# Mutating an antibody Fv against a Saccharothrix DUF3224 protein

The target is a DUF3224 domain-containing protein from Saccharothrix.

Target sequence: MGTQAKSDFEILTWDQDALPGADGGVMATRTTSRHRLSGDIEGEAVAELLMAHAGETYAGIMGMFRVTGSIAGRSGTFVLRNNAVFESGAVRGEVSVVPGSATGELAGLSGDGEYRSEGTRAGVITLDYDLG

Starting Fv, numbered sequentially along each chain: VH: EVQLQESGPSLVKPSQTLSLTCSVTGDFISLLEWSWIRKFPGNKLEYMGYISSGGGTYYHPSLKSRISITRDTSKNQYYLQLNSVTTEDTATYYCARNFLDYWGQGTSVTVSS VL: DIVLTQSPATLSVTPGDSVSLSCRASQSVEDLLHWYQQKSHESPRLLIKYATELLSGIPSRFSGSGSGTDFTLSINSVETEDFGMYFCQQGYEEIFTFGGGTKLEIK

The predicted pose of the binder on its target:
């Protein structure tokens, strides 16, 4: 049982490339994206995402967020594993802290969370976390 | 290669609605966000808004009461509607991909009696 | 809105000269500052993103520097194809804003 952190995020950049072998099949892309985090988590996240676009209403999304900043005033870095879907104008994602990835005052961080966005650059993330 | 082309009337009367089309080739509009920008006489650029990959929209607050951005993914086109135009809306209008990495060639629109 | 002020408004130079164009932001935009070139009767062309990152296919005589509020586009040894308008744009806020432009013209 841990503490919940809640933050807003905002997409700042979106650098997307098509993956090889997308011809005639489901389009796949690789994206690097920078996000601003405000709230209980303060800082920046760099997303590295792979996406499979199944038409215009569905995409499967996987990758990671590399976070630099603080949780409730404790500074460090950590990595979130990301598994998400885009469906009908909304994004819903599940995240978990990669074990052993946290540094600084966040060393030993564990947790699981979720995020969502309603078709703009902005969204909300929550993380239920523990500092061991 | 991605190409964007604006089309629509070059002359619109005050109080009417300006309607523009952006036709996109070489990319699918459902996969990225797409923007409208205008350049006034005197080279001032104004970001007007975007439509996201999911169809959600964001508009510049000064335009929010009269702007609409929509799309038709089956035609790979997205649209600008600007209601109740005045001579102050005279500008060259551009469509642009994503975070403005590719732009159309622009279409000049004059609002005049 | 974040105001971007470009100076000078006009630069008159001879091919071979080196020039610097200034863009100042009314508040910090971190490195989220981008530079465009627009030649007569052409669409804007992204030259530099994130203050310093030169896009593929842009000649190495172009470079960008700065962060926060003060940014510079430099052209080392101007060529005849470089004349035109140059704009900066901030991507720090959801409402993007542009500078007023610098016209680079032949002396």
């Amino acid at each position: 049982m841990g503490t919940q952190a809640k933050s807003d995020f905002e997409i700042l950049t979106w650098d997307q490339d098509a993956l090889p072998g997308a011809d005639g099949g489901v389009m796949a892309t690789r994206t690097t994206s920078r996000h601003r985090l405000s709230g209980d988590i303060e800082g920046e996240a760099v997303a590295e995402l792979l996406m499979a676009h199944a038409g215009e209403t569905y995409a499967g999304i996987m990758g990671m967020f590399r976070v630099t900043g603080s949780i409730a005033g404790r500074s460090g870095t950590f990595v979130l594993r990301n598994n998400a879907v885009f469906e009908s104008g909304a994004v819903r994602g599940e995240v978990s802290v990669v074990p052993g990835s946290a540094t600084g005052e966040l060393a030993g961080l564990s947790g699981d969370g979720e995020y969502r966005s309603e078709g703009t650059r902005a969204g909300v993330i929550t993380l239920d976390y523990d500092l061991g | 290669e991605v190409q964007l082309q604006e089309s629509g009337p070059s002359l619109v009367k005050p109080s009417q609605t300006l309607s523009l089309t952006c036709s996109v080739t070489g990319d699918f509009i459902s996969l990225l966000e797409w923007s409208w920008i205008r350049k006034f006489p005197g080279n001032k650029l104004e970001y007007m808004g975007y439509i996201s990959s999911g169809g959600g929209t964001y508009y510049h607050p000064s335009l929010k009461s009269r702007i609409s951005i929509t799309r038709d993914t089956s035609k790979n086109q997205y649209y600008l509607q600007l209601n109740s135009v005045t001579t102050e809306d005279t500008a060259t209008y551009y469509c642009a991909r994503n975070f403005l990495d590719y732009w159309g060639q622009g279409t000049s629109v004059t609002v005049s009696s | 809105d974040i105001v971007l002020t470009q100076s000078p408004a006009t630069l008159s130079v001879t091919p071979g000269d080196s020039v610097s164009l200034s863009c100042r932001a009314s508040q910090s935009v971190e490195d989220l500052l981008h530079w465009y070139q627009q030649k007569s009767h052409e669409s804007p062309r992204l030259l530099i993103k994130y203050a310093t990152e030169l896009l593929s296919g842009i000649p190495s005589r172009f470079s960008g520097s700065g962060s926060g509020t003060d940014f510079t586009l430099s052209i080392n040894s101007v060529e005849t194809e470089d004349f035109g308008m140059y704009f900066c744009q901030q991507g720090y806020e959801e409402i993007f804003t542009f500078g007023g432009g610098t016209k680079l013209e032949i002396k």

Every structure and binding effect described here is predicted by computation, not measured.

## Step 1: VH Phe99 to Asp and VL Tyr50 to His

Q: VH Phe99, in CDR-H3, contacts target Leu12, Thr13, Trp14 and Arg121. VL Tyr50, in CDR-L2, rests on target Thr13 and Asp15 and hydrogen-bonds to the latter. What happens when they become Asp and His, respectively?

A: The pair is predicted to weaken binding severely, and no reliable pose emerges. Shrinking two aromatic side chains along the same target strand may remove too much support, but their effects cannot be separated.

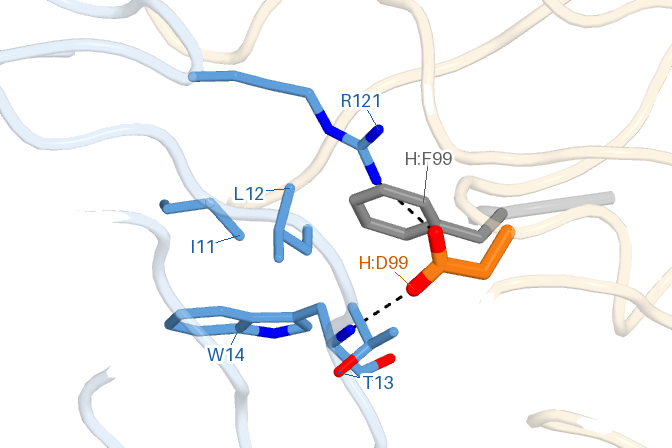
VH Phe99 to Asp, with the old side chain in gray, the new one in orange, and target Ile11 to Trp14 and Arg121 in blue. Only one of the repeated predictions is pictured each time, with dashes for its possible hydrogen bonds; the text counts only contacts that most of the models share.

## Step 2: VH Tyr50 to His and VH Asn98 to Ile

Q: VH Tyr50, in CDR-H2, lies against target Arg121 and hydrogen-bonds to its backbone. VH Asn98, in CDR-H3, does the same with target Trp14. How do His50 and Ile98 compare?

A: They come out behind in the prediction. His50 only grazes Arg121, while Ile98 touches Trp14 without a hydrogen bond. Losing either bond could be responsible.

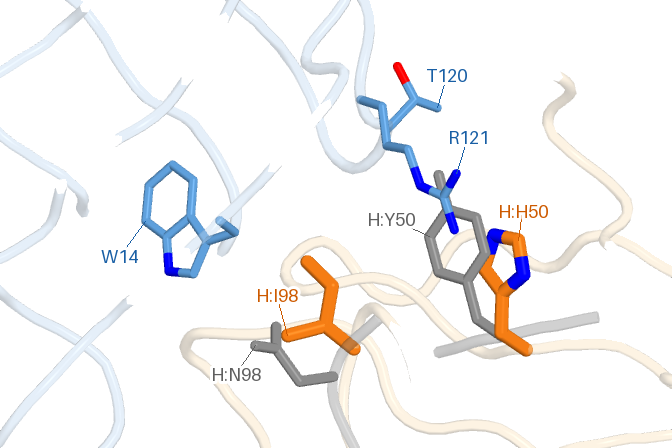
VH Tyr50 to His and Asn98 to Ile, with target Trp14, Thr120 and Arg121.

## Step 3: VH Ser53 to Pro

Q: VH Ser53, in CDR-H2, hardly reaches target Phe86. What does proline do here?

A: Proline is predicted to improve binding and enters the parent sequence, the best design so far. Its ring settles against Phe86, probably giving that aromatic side chain more contact than serine can.

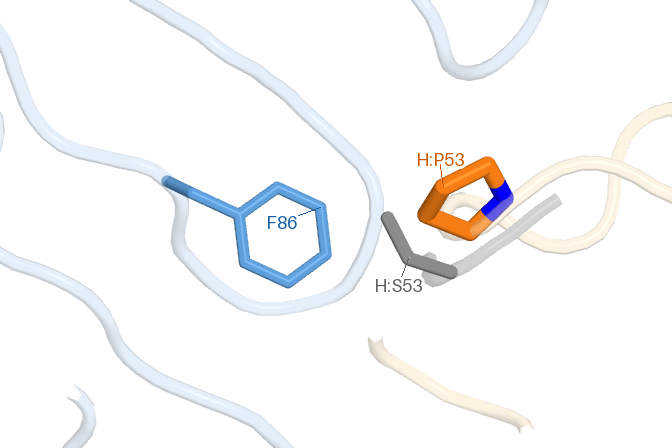
VH Ser53 to Pro, with target Phe86.

## Step 4: VH Leu31 to Phe and VH Gly56 to Ser

Q: VH Leu31, in CDR-H1, contacts target His53, and VH Gly56, in CDR-H2, brushes target Gly119. What follows from Phe31 and Ser56?

A: Together they are predicted to strengthen binding, and both join the parent sequence. Phe31 reaches target His53, Glu56, Thr57, Tyr58, Ala59 and Phe86, whereas Ser56 only skims target Thr120. VH Gly54 gains a backbone hydrogen bond with Gly119, while VL Tyr92 loses one to target Arg36. The broad aromatic contact is a plausible cause, though this step does not isolate it.

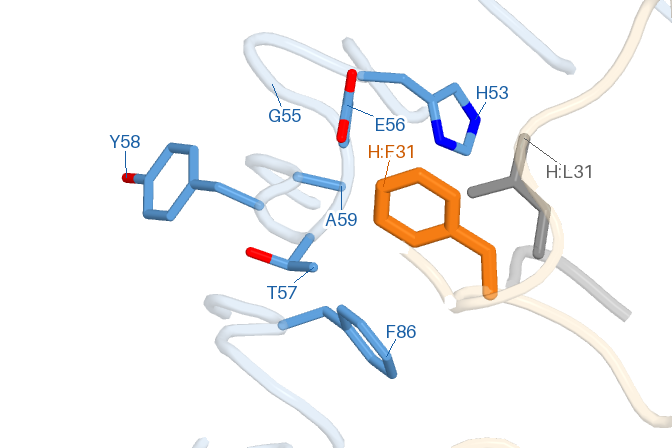
VH Leu31 to Phe, with target His53, Gly55 to Ala59 and Phe86.

## Step 5: VH Ser30 to Tyr and VL Glu94 to Asn

Q: VH Ser30, in CDR-H1, hydrogen-bonds to the backbone of target Glu56 and touches target Thr57. The backbone of VL Glu94, in CDR-L3, bonds to target Arg121. How does the design fare with Tyr30 and Asn94?

A: These mutations are predicted to impair binding. Tyr30 makes extensive contact, including hydrogen bonds to target His53 and the Tyr58 backbone, and Asn94 bonds to Arg121. However, VH Phe31 loses Glu56 and Thr57. The neighboring rings may compete for space, or removing a negative charge near Arg121 may be costly.

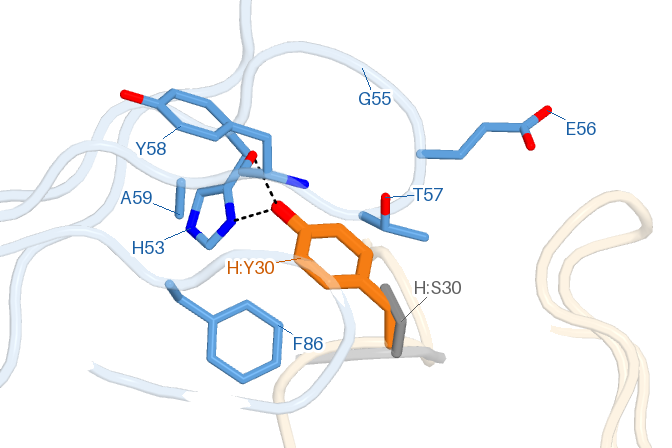
VH Ser30 to Tyr, with target His53, Gly55 to Ala59 and Phe86.

## Step 6: VH Phe31 to Ser

Q: VH Phe31 sits among target His53, Glu56 to Ala59 and Phe86. What is the effect of serine?

A: Serine is predicted to diminish binding sharply. It retains only faint contact with His53 and Phe86, and new contacts from VH Phe28 do not compensate. This single mutation suggests that the patch needs a large nonpolar side chain.

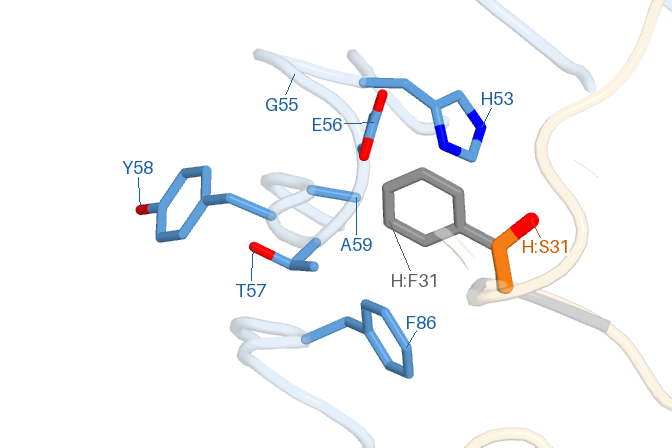
VH Phe31 to Ser, with target His53, Gly55 to Ala59 and Phe86.

## Step 7: VH Phe99 to Met

Q: In the parent sequence, VH Phe99 contacts target Leu12, Thr13 and Arg121. What changes with methionine?

A: Predicted binding holds about level, and the parent sequence stands. Met99 keeps only the Thr13 contact, so the aromatic ring appears dispensable.

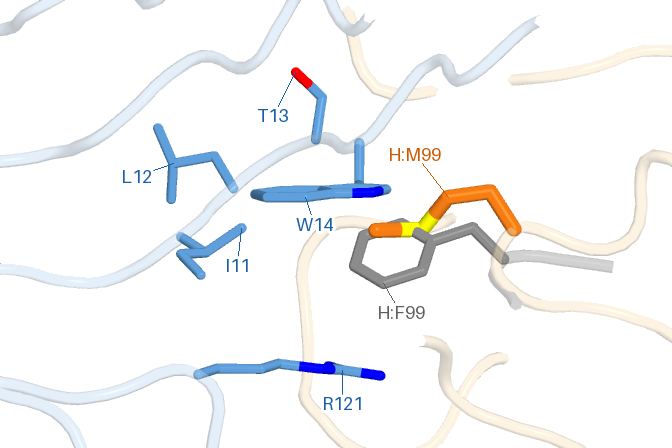
VH Phe99 to Met, with target Ile11 to Trp14 and Arg121.

## Step 8: VH Ser52 to Asp

Q: VH Ser52, in CDR-H2, hydrogen-bonds to the backbone of target Gly119. How does aspartate perform?

A: The prediction is essentially unchanged, and the mutation is not kept. Asp52 lightly touches target Gly119 and Thr120, and both residue 52 and VH Gly54 lose their bonds to Gly119. Those bonds may matter little, or new contacts elsewhere may offset them.

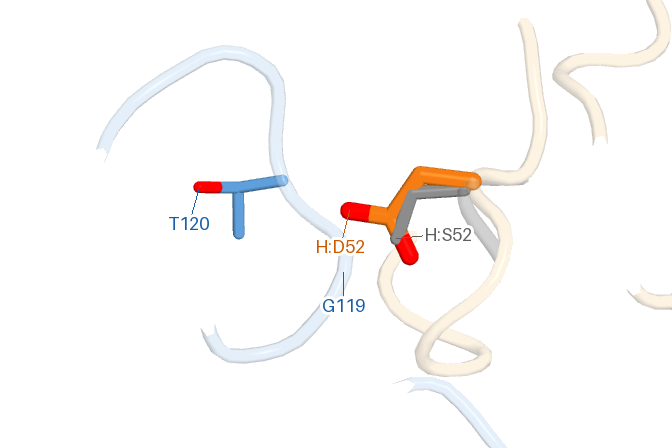
VH Ser52 to Asp, with target Gly119 and Thr120.

## Step 9: VH Phe99 to Arg

Q: VH Phe99 still lies against target Leu12, Thr13 and Arg121. What does arginine do in its place?

A: Arginine is predicted to boost binding and is carried into the parent sequence. It hydrogen-bonds to the backbone of target Ile11 and Leu12 while lying against Arg121. These bonds, which neither phenylalanine nor methionine side chains can form, probably outweigh the repulsion between the positive charges.

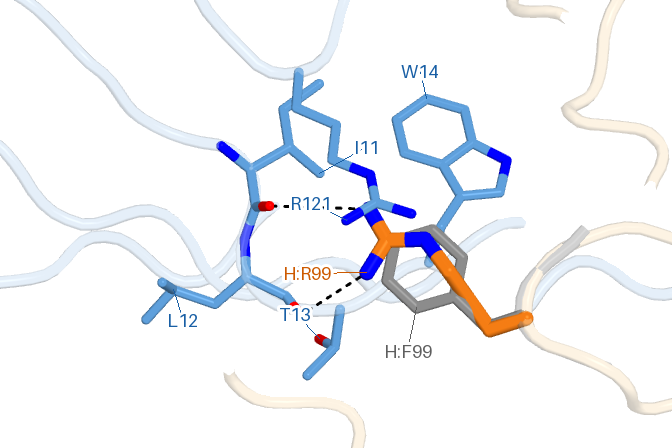
VH Phe99 to Arg, with target Ile11 to Trp14 and Arg121.

## Step 10: VH Pro53 to Tyr and VL Phe96 to Glu

Q: VH Pro53 touches target Phe86 and Gly119, and VL Phe96, in CDR-L3, rests against target Arg121. What results from Tyr53 and Glu96?

A: The combination is predicted to weaken binding. Tyr53 adds contact with target Gly89 and Thr120 and hydrogen-bonds to target Ser117 and the Thr120 backbone, while Glu96 forms a salt bridge with Arg121. These contacts do not explain the decline, though burying a charge where an aromatic ring sat might contribute.

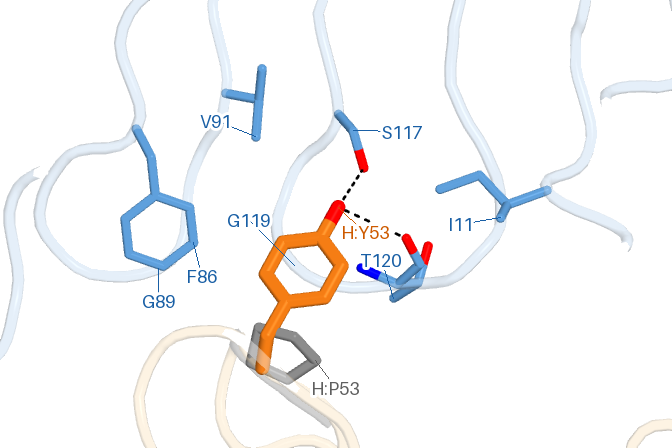
VH Pro53 to Tyr, with target Ile11, Phe86, Gly89, Val91, Ser117, Gly119 and Thr120.

## Step 11: VL Leu32 to Arg

Q: VL Leu32, in CDR-L1, makes only glancing contact with target Leu12, Thr13 and Arg34. How does arginine fare here?

A: It comes out far behind in the prediction, with no dependable pose. A long, positive side chain may crowd the interface and repel Arg34.

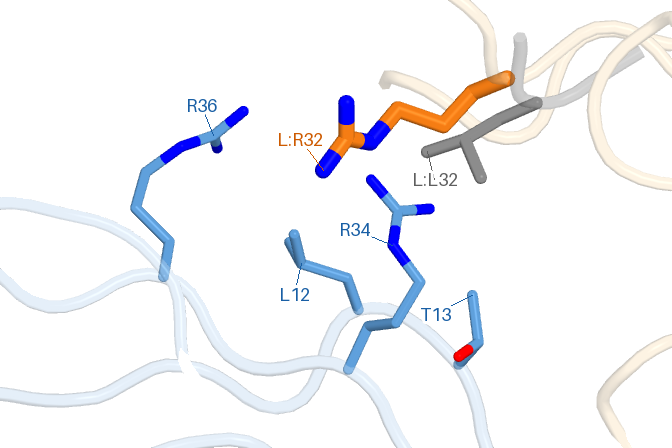
VL Leu32 to Arg, with target Leu12, Thr13, Arg34 and Arg36.

## Step 12: VL Tyr50 to Leu

Q: VL Tyr50 contacts target Thr13 and Asp15, with a hydrogen bond to Asp15. What happens with leucine?

A: Leucine is predicted to impair binding. It keeps Thr13 but loses Asp15, which suggests that tyrosine's reach and hydroxyl group are useful here.

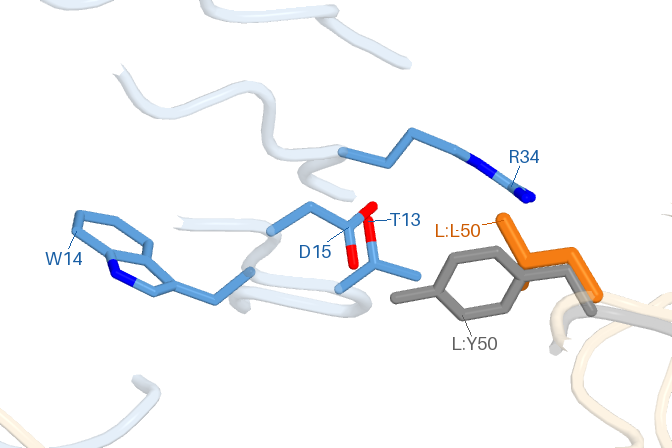
VL Tyr50 to Leu, with target Thr13, Trp14, Asp15 and Arg34.

## Step 13: VH Tyr50 to Trp and VL Asp31 to Lys

Q: VH Tyr50 lies against target Arg121 and hydrogen-bonds to it. VL Asp31, in CDR-L1, forms a salt bridge with target Arg34. What do Trp50 and Lys31 bring?

A: They are predicted to diminish binding greatly. Trp50 touches Arg121 without the bond, Lys31 finds no lasting partner, and VL Tyr50 loses its hold on target Asp15. Charge reversal beside Arg34 is a likely contributor, although the tryptophan may share responsibility.

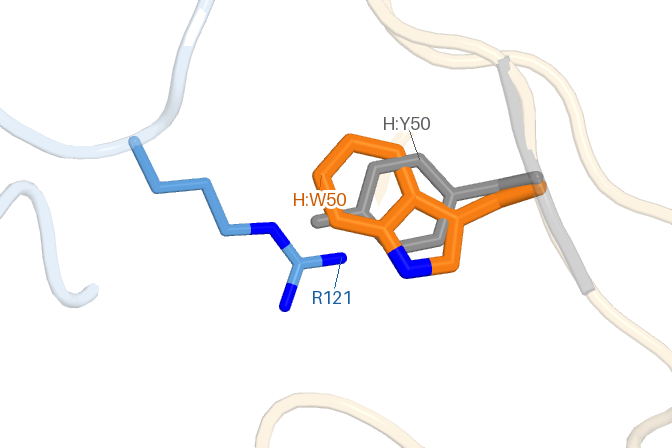
VH Tyr50 to Trp, with target Arg121.

## Step 14: VH Pro53 to Gln

Q: VH Pro53 contacts target Phe86 and Gly119. How does glutamine compare?

A: Predicted binding stays about the same, so proline remains. Gln53 keeps both contacts and adds a backbone hydrogen bond with Gly119. Reaching Phe86 may matter more than proline's rigidity.

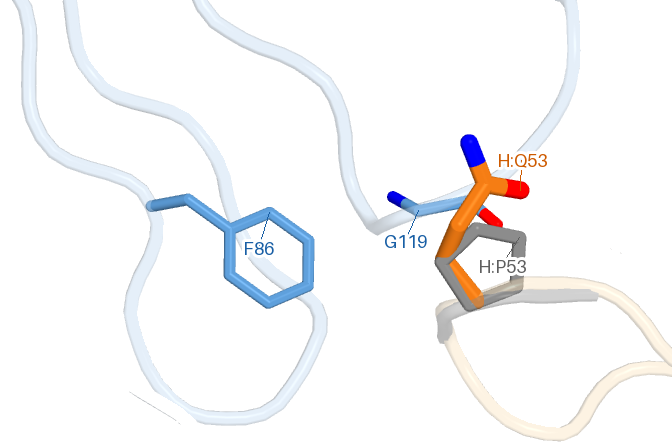
VH Pro53 to Gln, with target Phe86 and Gly119.

## The resulting design

The best design comes from step 9 and carries four VH mutations: Leu31 to Phe, Ser53 to Pro, Gly56 to Ser and Phe99 to Arg. It is predicted to bind far more strongly than the starting Fv, with a confidently modelled interface.

Final Fv: VH: EVQLQESGPSLVKPSQTLSLTCSVTGDFISFLEWSWIRKFPGNKLEYMGYISPGGSTYYHPSLKSRISITRDTSKNQYYLQLNSVTTEDTATYYCARNRLDYWGQGTSVTVSS VL: DIVLTQSPATLSVTPGDSVSLSCRASQSVEDLLHWYQQKSHESPRLLIKYATELLSGIPSRFSGSGSGTDFTLSINSVETEDFGMYFCQQGYEEIFTFGGGTKLEIK

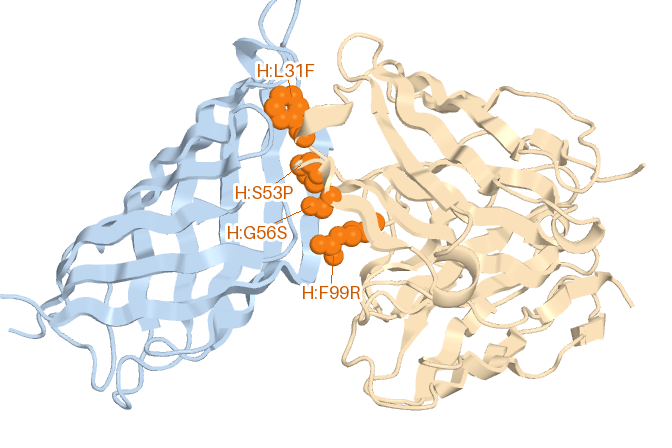
The whole final complex, with the target in pale blue, the Fv in pale orange and the mutated side chains as orange spheres.

## What this target wants from a binder

The predictions favor a large nonpolar side chain, here phenylalanine, at VH 31 to cover target His53, Glu56 to Ala59 and Phe86. VH 53 should reach Phe86, as proline and glutamine do. Along the target strand from Ile11 to Asp15, they favor hydrogen-bond donors: arginine at VH 99 for the backbone and tyrosine at VL 50 for Asp15.

Evidence from paired mutations is less direct, but supports keeping VH Asn98 by target Trp14, VH Tyr50 and VL Phe96 against target Arg121, and VL Asp31 opposite target Arg34. The final model also has untested salt bridges from VH Glu33, VL Glu30 and VL Lys49 to target Arg121, Arg36 and Asp15, respectively.

The predictions argue against serine at VH 31, leucine at VL 50 and arginine at VL 32. More tentatively, they disfavor lysine at VL 31, aspartate at VH 99 and a bulky ring at VH 30. Extra contacts alone are a poor guide, since steps 5 and 10 add them and still come out behind in the prediction.